# Mutating a nanobody against an HPt domain-containing protein

Our target was an HPt domain-containing protein from Flavobacteriales.

Target sequence: MSYKHPIDTTFISEQIGDSPEIIVEMSVVFLEVLREYQQSIKEGINSRDFASILLHAHKIKPSLSMFGLKGILEFVIEIEKAAHLEKDIINVLEFSNKVEAELPLIYHQVEEIIDRNS

Starting nanobody, numbered sequentially along the chain: EVQLVESGGGLVQTGDSLRLSCAASGSISDVISEAWFRQAPGKQRELVARVFFFGVIIYADFAKVRFTISRDTAKQTVYLQMSSLRPEDTAVYYCAVSGEGGRYWGQGTQVTVSS

This is the structural model for those sequences.
Amino acid sequence: MSYKHPIDTTFISEQIGDSPEIIVEMSVVFLEVLREYQQSIKEGINSRDFASILLHAHKIKPSLSMFGLKGILEFVIEIEKAAHLEKDIINVLEFSNKVEAELPLIYHQVEEIIDRNS
Amino acid sequence: EVQLVESGGGLVQTGDSLRLSCAASGSISDVISEAWFRQAPGKQRELVARVFFFGVIIYADFAKVRFTISRDTAKQTVYLQMSSLRPEDTAVYYCAVSGEGGRYWGQGTQVTVSS
Repeated sequence: MSYKHPIDTTFISEQIGDSPEIIVEMSVVFLEVLREYQQSIKEGINSRDFASILLHAHKIKPSLSMFGLKGILEFVIEIEKAAHLEKDIINVLEFSNKVEAELPLIYHQVEEIIDRNS
Repeated sequence: EVQLVESGGGLVQTGDSLRLSCAASGSISDVISEAWFRQAPGKQRELVARVFFFGVIIYADFAKVRFTISRDTAKQTVYLQMSSLRPEDTAVYYCAVSGEGGRYWGQGTQVTVSS
């Protein structure tokens, strides 16, 4: 099965380490980061807290890059722009909904990586 | 230290039903998913079913008709309802949780289905 946004662990294997234990450790941290992002963006949107939206969109970028999720990273960059300069709740919602729609399959892929390396 | 404890396994006949339970001995924060795996003698461990905190459920092909995963969030308990059991379902069944602190595994409960 091919994914629209496939995870790529090549960066981890080449730059950090390629043991199953390292891959599992990084993947578990990524699950935690994904859940924090999802909760914090939802709360920020509900309260119209653009500073919080910007902060949490910014914070997840290194993790998305580490796991090769370029398409998702592009959406998050658009959330940052909308929150930072224009306080544009419409565009924040548009791009946050695009990320939200993809998260179930991203979580699924991360769990598959953990399953294979556990 | 949090431990997962499976229960509900045993020896049953072909066609019977069983309900497996998995309870945590302490709190696991920020649960991402709960899952059941099984491992038959001489085979690799395989996913049976997984439920995510956002409600999505994934079943293995062999399980999607006959098995149901569910959870009771208040009791921190996940269940696997198994119906129309067959000898090939004989395995040790393990629960697993992904959450804060990593991946947790139970010790397993034996399910044996006789002809």

Every structure and every statement about binding here came from computation, and nothing was measured.

## 1. F54Y

We began with the starting nanobody as our reference. Its F54, in CDR2, rested against the target's P104 and Y107, and F54Y added a hydroxyl to that ring.

The mutation was expected to hurt binding. The variant could not be placed reliably on the target, so we had no new contacts to inspect. Perhaps the longer, more polar ring fitted poorly there.

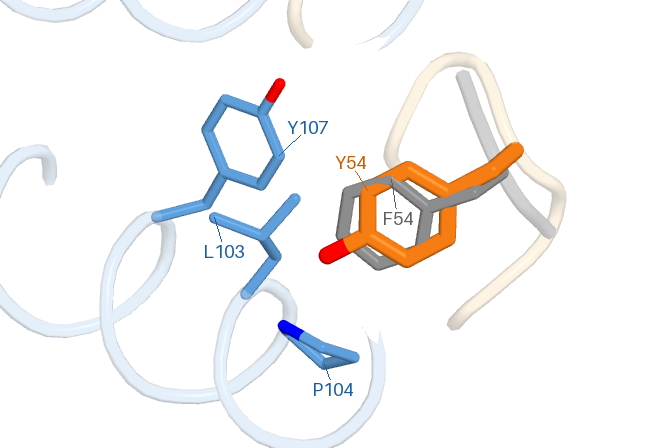
F54Y beside target L103, P104 and Y107, with the old side chain in gray, the new one in orange and target residues in blue. In every panel, a dashed line is a polar contact in that particular model; the discussion ignores those that don't recur across predictions.

## 2. F53G

Next door, the binder's F53 lay against target R35 and Y107. F53G removed its side chain altogether.

This too was expected to hurt, and no dependable pose emerged. Glycine probably left a gap where the ring had been, and it may have loosened the loop.

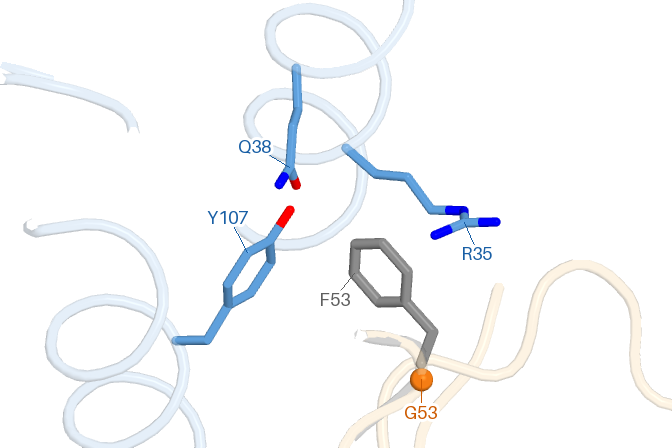
F53G with target R35, Q38 and Y107.

## 3. I58Q

Farther along CDR2, I58 made contact with the target's H108. I58Q replaced it with a flexible, polar amide.

We expected the swap to hurt binding. With the pose uncertain, we could only infer that glutamine offered the histidine ring a poorer packing surface.

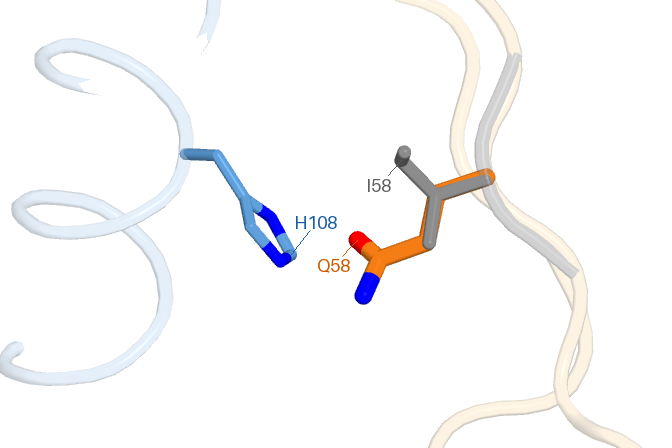
I58Q near target H108, with the variant laid onto the reference pose.

## 4. F53K

F53K put a lysine in place of the ring that met target R35 and Y107.

The change was expected to hurt, and again the complex was poorly defined. Like glycine, lysine gave up the aromatic face, which may have been the shared problem. It would also have brought a positive charge near R35.

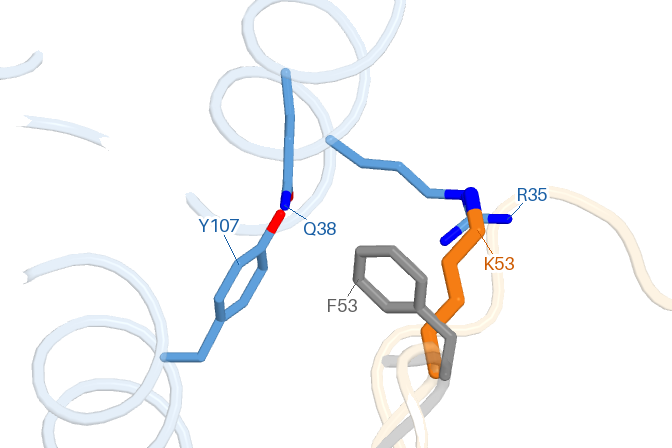
F53K laid onto the reference pose, with target R35, Q38 and Y107.

## 5. V56S

The binder's V56, also in CDR2, had no consistent contact with the target. V56S made it smaller and polar.

This was expected to help a great deal, and the design became our reference. Yet serine had no consistent contact either, so the interface did not explain the gain. One possibility was that it suited the shape of the CDR2 turn better than branched valine did.

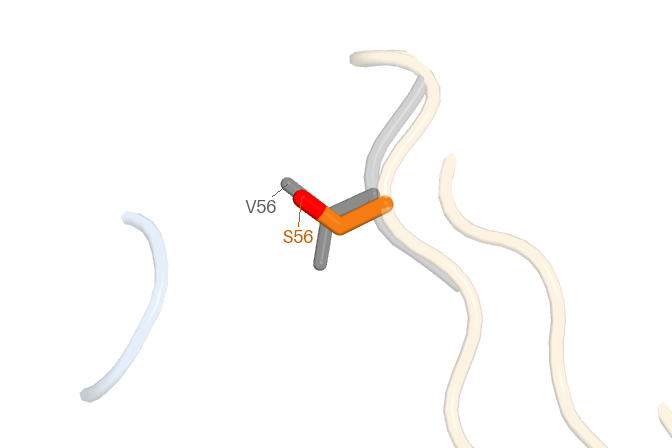
V56S, with no target residue close enough to be drawn.

## 6. F54D+I58Y

Now two CDR2 residues changed together. F54, against target P104 and Y107, became an acid, while I58, against target H108, became an aromatic.

The pair was expected to hurt badly. There was no trustworthy pose, and with neither mutation tested alone on this reference, we could not assign the blame.

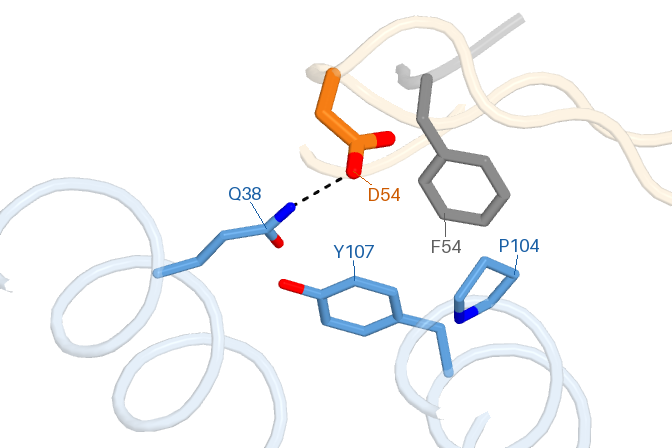
F54D with target Q38, P104 and Y107.

## 7. F52L

The binder's F52 spanned three target residues: Y107, H108 and E111. F52L kept it hydrophobic but took away the ring.

That was expected to hurt binding. Leucine still met Y107 and picked up P104, but it lost H108 and E111. Elsewhere, binder R50 gained a hydrogen bond to H108, D30 gained a backbone hydrogen bond to target R35, and F54 reached target Q38. Apparently these did not make up for phenylalanine's broad, flat surface.

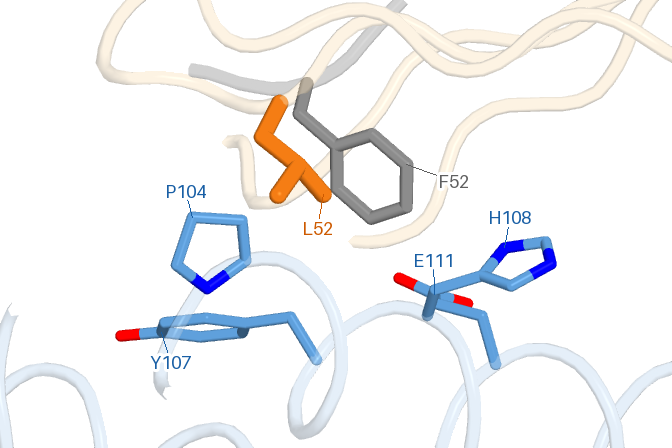
F52L among target P104, Y107, H108 and E111.

## 8. I32F+F54D

In CDR1, I32 sat against target L31, R35 and Y107. Here it was enlarged to phenylalanine, while F54 again traded its ring, beside P104 and Y107, for aspartate.

Together they were expected to help, giving us a new reference. F32 kept all three partners, D54 formed a hydrogen bond to target Q38, and binder D30 gained a backbone hydrogen bond to R35. Fuller packing and a new polar contact were both plausible reasons, though we could not separate them. Position 54 evidently could do without a ring in this setting.

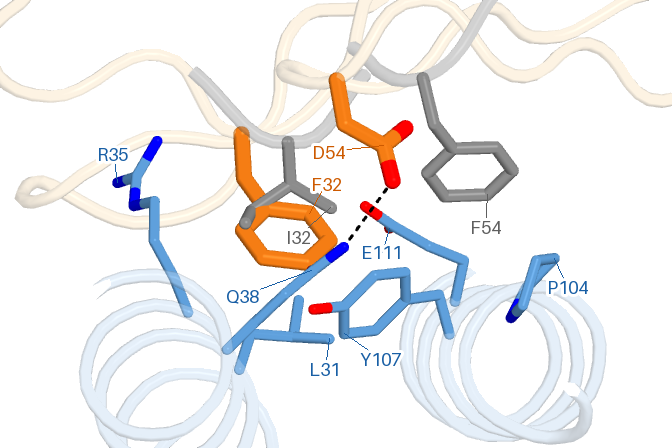
I32F+F54D with target L31, R35, Q38, P104, Y107 and E111.

## 9. R103N

Over in CDR3, R103 formed salt bridges with target E111 and D115 and leaned on I114. R103N made it short and neutral.

We expected this to hurt severely, and the binder no longer had a convincing placement. Asparagine has neither arginine's charge nor its reach, so losing both salt bridges was the likely cause.

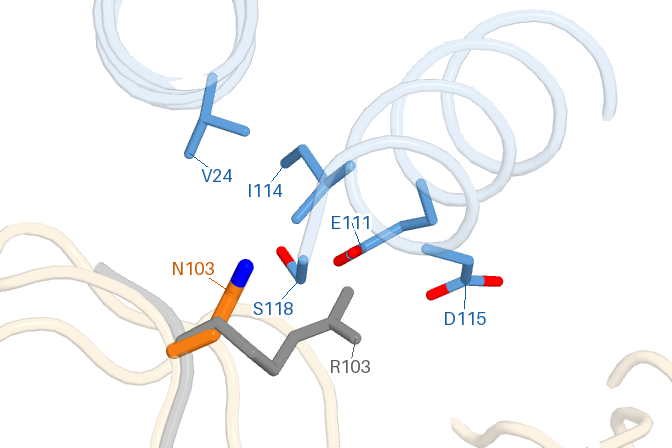
R103N laid onto the reference pose, with target V24, E111, I114, D115 and S118.

## 10. F32Y+F53T

The binder's F32 touched target L31, R35 and Y107, and F53 shared the latter two. This design gave the first a hydroxyl and reduced the second to threonine.

The combination was expected to hurt greatly, and it yielded no reliable pose. Removing the ring at 53 had already gone poorly twice, which made F53T a suspect, but F32Y could have contributed too.

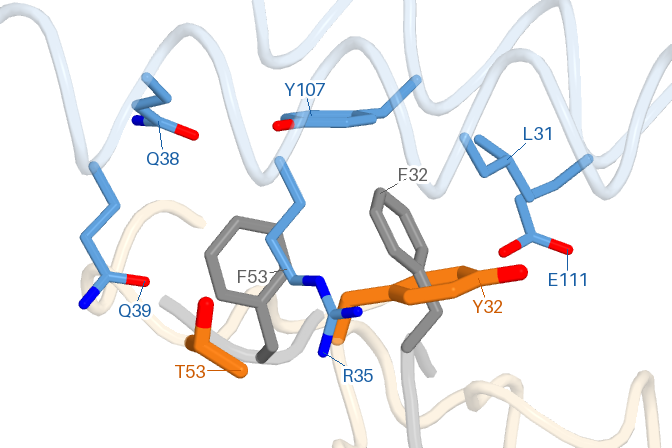
F32Y+F53T with target L31, R35, Q38, Q39, Y107 and E111.

## 11. I58Y

We then saw I58Y by itself, replacing the isoleucine that lay against target H108.

It was expected to help, and we carried it forward. Tyrosine covered target L105 as well as H108, probably supplying a broader packing surface than isoleucine or glutamine could. Binder R50 gained a salt bridge to E111, while F52 lost E111 and R103 lost I114.

Notice that the reference now held both F54D and I58Y, the pair that fared so poorly in design 6. The only difference was F32, which suggested that their effect depended on that residue.

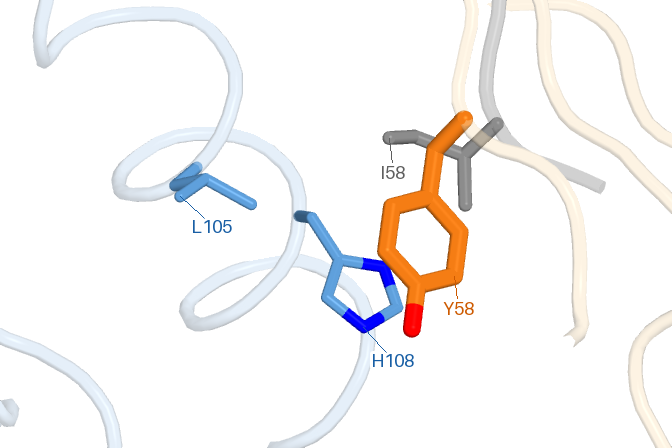
I58Y with target L105 and H108.

## 12. V31A

The binder's V31, in CDR1, hydrogen-bonded to target R35 through its backbone. V31A trimmed the side chain to a methyl group.

The trim was expected to help, so this became the reference. Alanine kept the same backbone bond, and the contacts offered no explanation for the gain. Perhaps the smaller residue let the loop settle more easily.

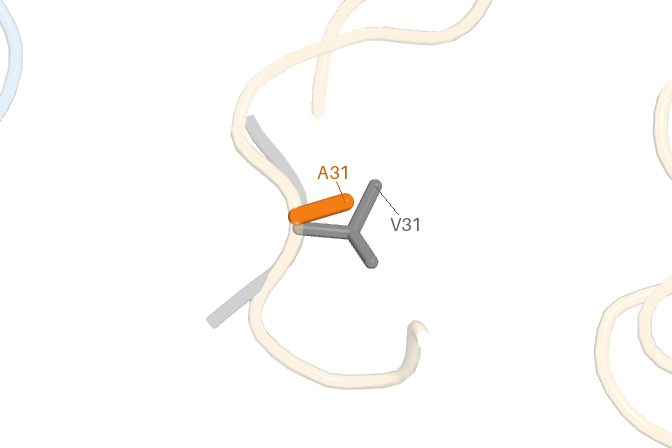
V31A, with no target residue near enough to be shown.

## 13. S98L

In CDR3, S98 made a hydrogen bond to target E111. S98L replaced its hydroxyl with a larger, nonpolar group.

This was expected neither to help nor to hurt, and the reference stood. Leucine packed against E111, binder F52 regained that same residue, and framework F37 lost target D115. The new packing seemed roughly to offset what was given up.

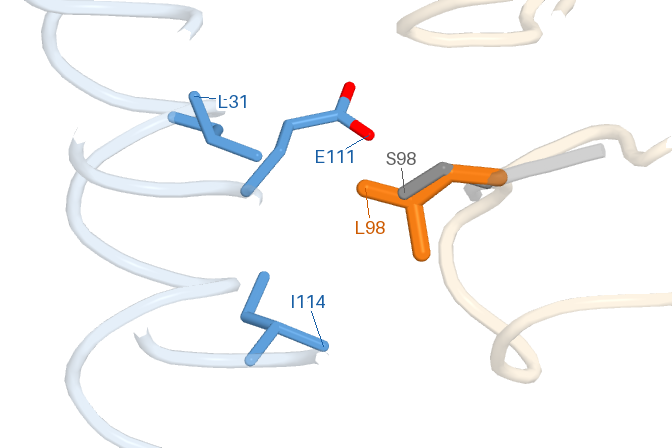
S98L with target L31, E111 and I114.

## 14. I28L+S98L

The same replacement of S98, the hydrogen-bond partner of E111, now came with I28L, at a CDR1 position without lasting target contact.

Predicted binding hardly moved, so neither mutation was kept. L28 stayed out of the interface, and the other contacts shifted just as with S98L alone. Exchanging one isomer for another there appeared to matter little.

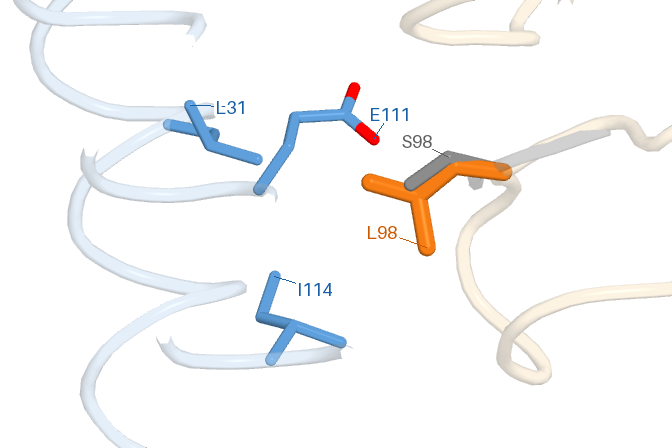
S98L, from the I28L+S98L design, with target L31, E111 and I114.

## 15. S98L+G99K

This time S98L was joined by a lysine at neighboring G99, which had only grazed the target's V28.

Once more we expected no real difference and kept the reference. K99 found no stable partner, and the contact shifts seen with S98L recurred. Binder F32 traded target Y107 for E32, F53 lost target Q39, and binder E100 came close to the like-charged E32. The rearrangement apparently brought no net benefit.

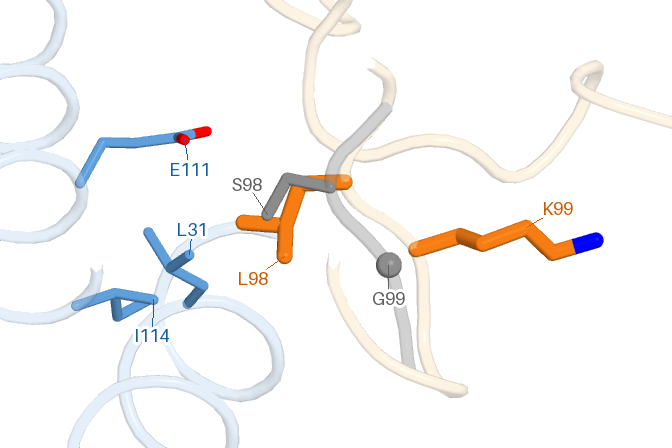
S98L, from the S98L+G99K design, with target L31, E111 and I114.

## 16. I57T+S98L

Here S98L was paired with I57T, which put a small polar residue at a CDR2 position with no regular target contact.

This design was expected to help, and both mutations were kept. T57 just brushed target P104, and L98 packed against E111. Binder R50 gained a hydrogen bond to H108 and F52 reached P104, while F37 again lost D115. Since S98L alone had been neutral, I57T probably made the difference, perhaps by adjusting how CDR2 sat, though it was never tested without L98.

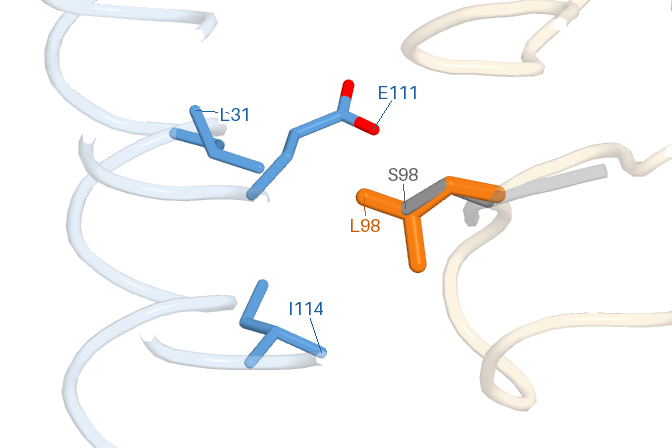
S98L, from the I57T+S98L design, with target L31, E111 and I114.

## What the predictions favored

Design 16 was the best overall, with a confidently modelled interface and far better predicted binding than the start. It carried V31A, I32F, F54D, V56S, I57T, I58Y and S98L.

Final sequence: EVQLVESGGGLVQTGDSLRLSCAASGSISDAFSEAWFRQAPGKQRELVARVFFDGSTYYADFAKVRFTISRDTAKQTVYLQMSSLRPEDTAVYYCAVLGEGGRYWGQGTQVTVSS

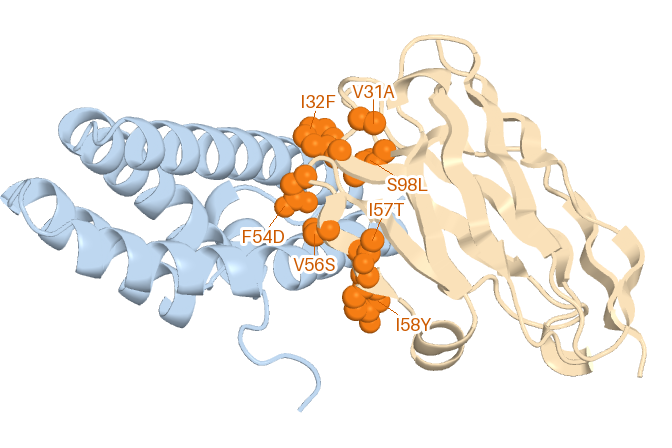
The final complex, with the target in pale blue, the binder in pale orange and the mutated side chains as orange spheres.

So what did this target want? Across its helical face, the predictions favored aromatic side chains: binder F32 against L31 and R35, F52 against P104, Y107 and H108, F53 against R35, Q38 and Y107, and Y58 against L105 and H108. For the target's acidic E111 and D115, they favored long, positive side chains, supplied by binder R103 and R50, although only R103 was tested.

Around that core, small residues were preferred at binder positions 31 and 56, and probably 57. Aspartate at 54 paired with target Q38, but appeared in improved designs only alongside F32. Position 98 accepted either serine or leucine.

The predictions argued against removing the rings at 52 or 53, replacing R103 with a short neutral residue, and placing tyrosine at 54 or glutamine at 58. They also cautioned against dismissing a mutation after seeing it in just one combination.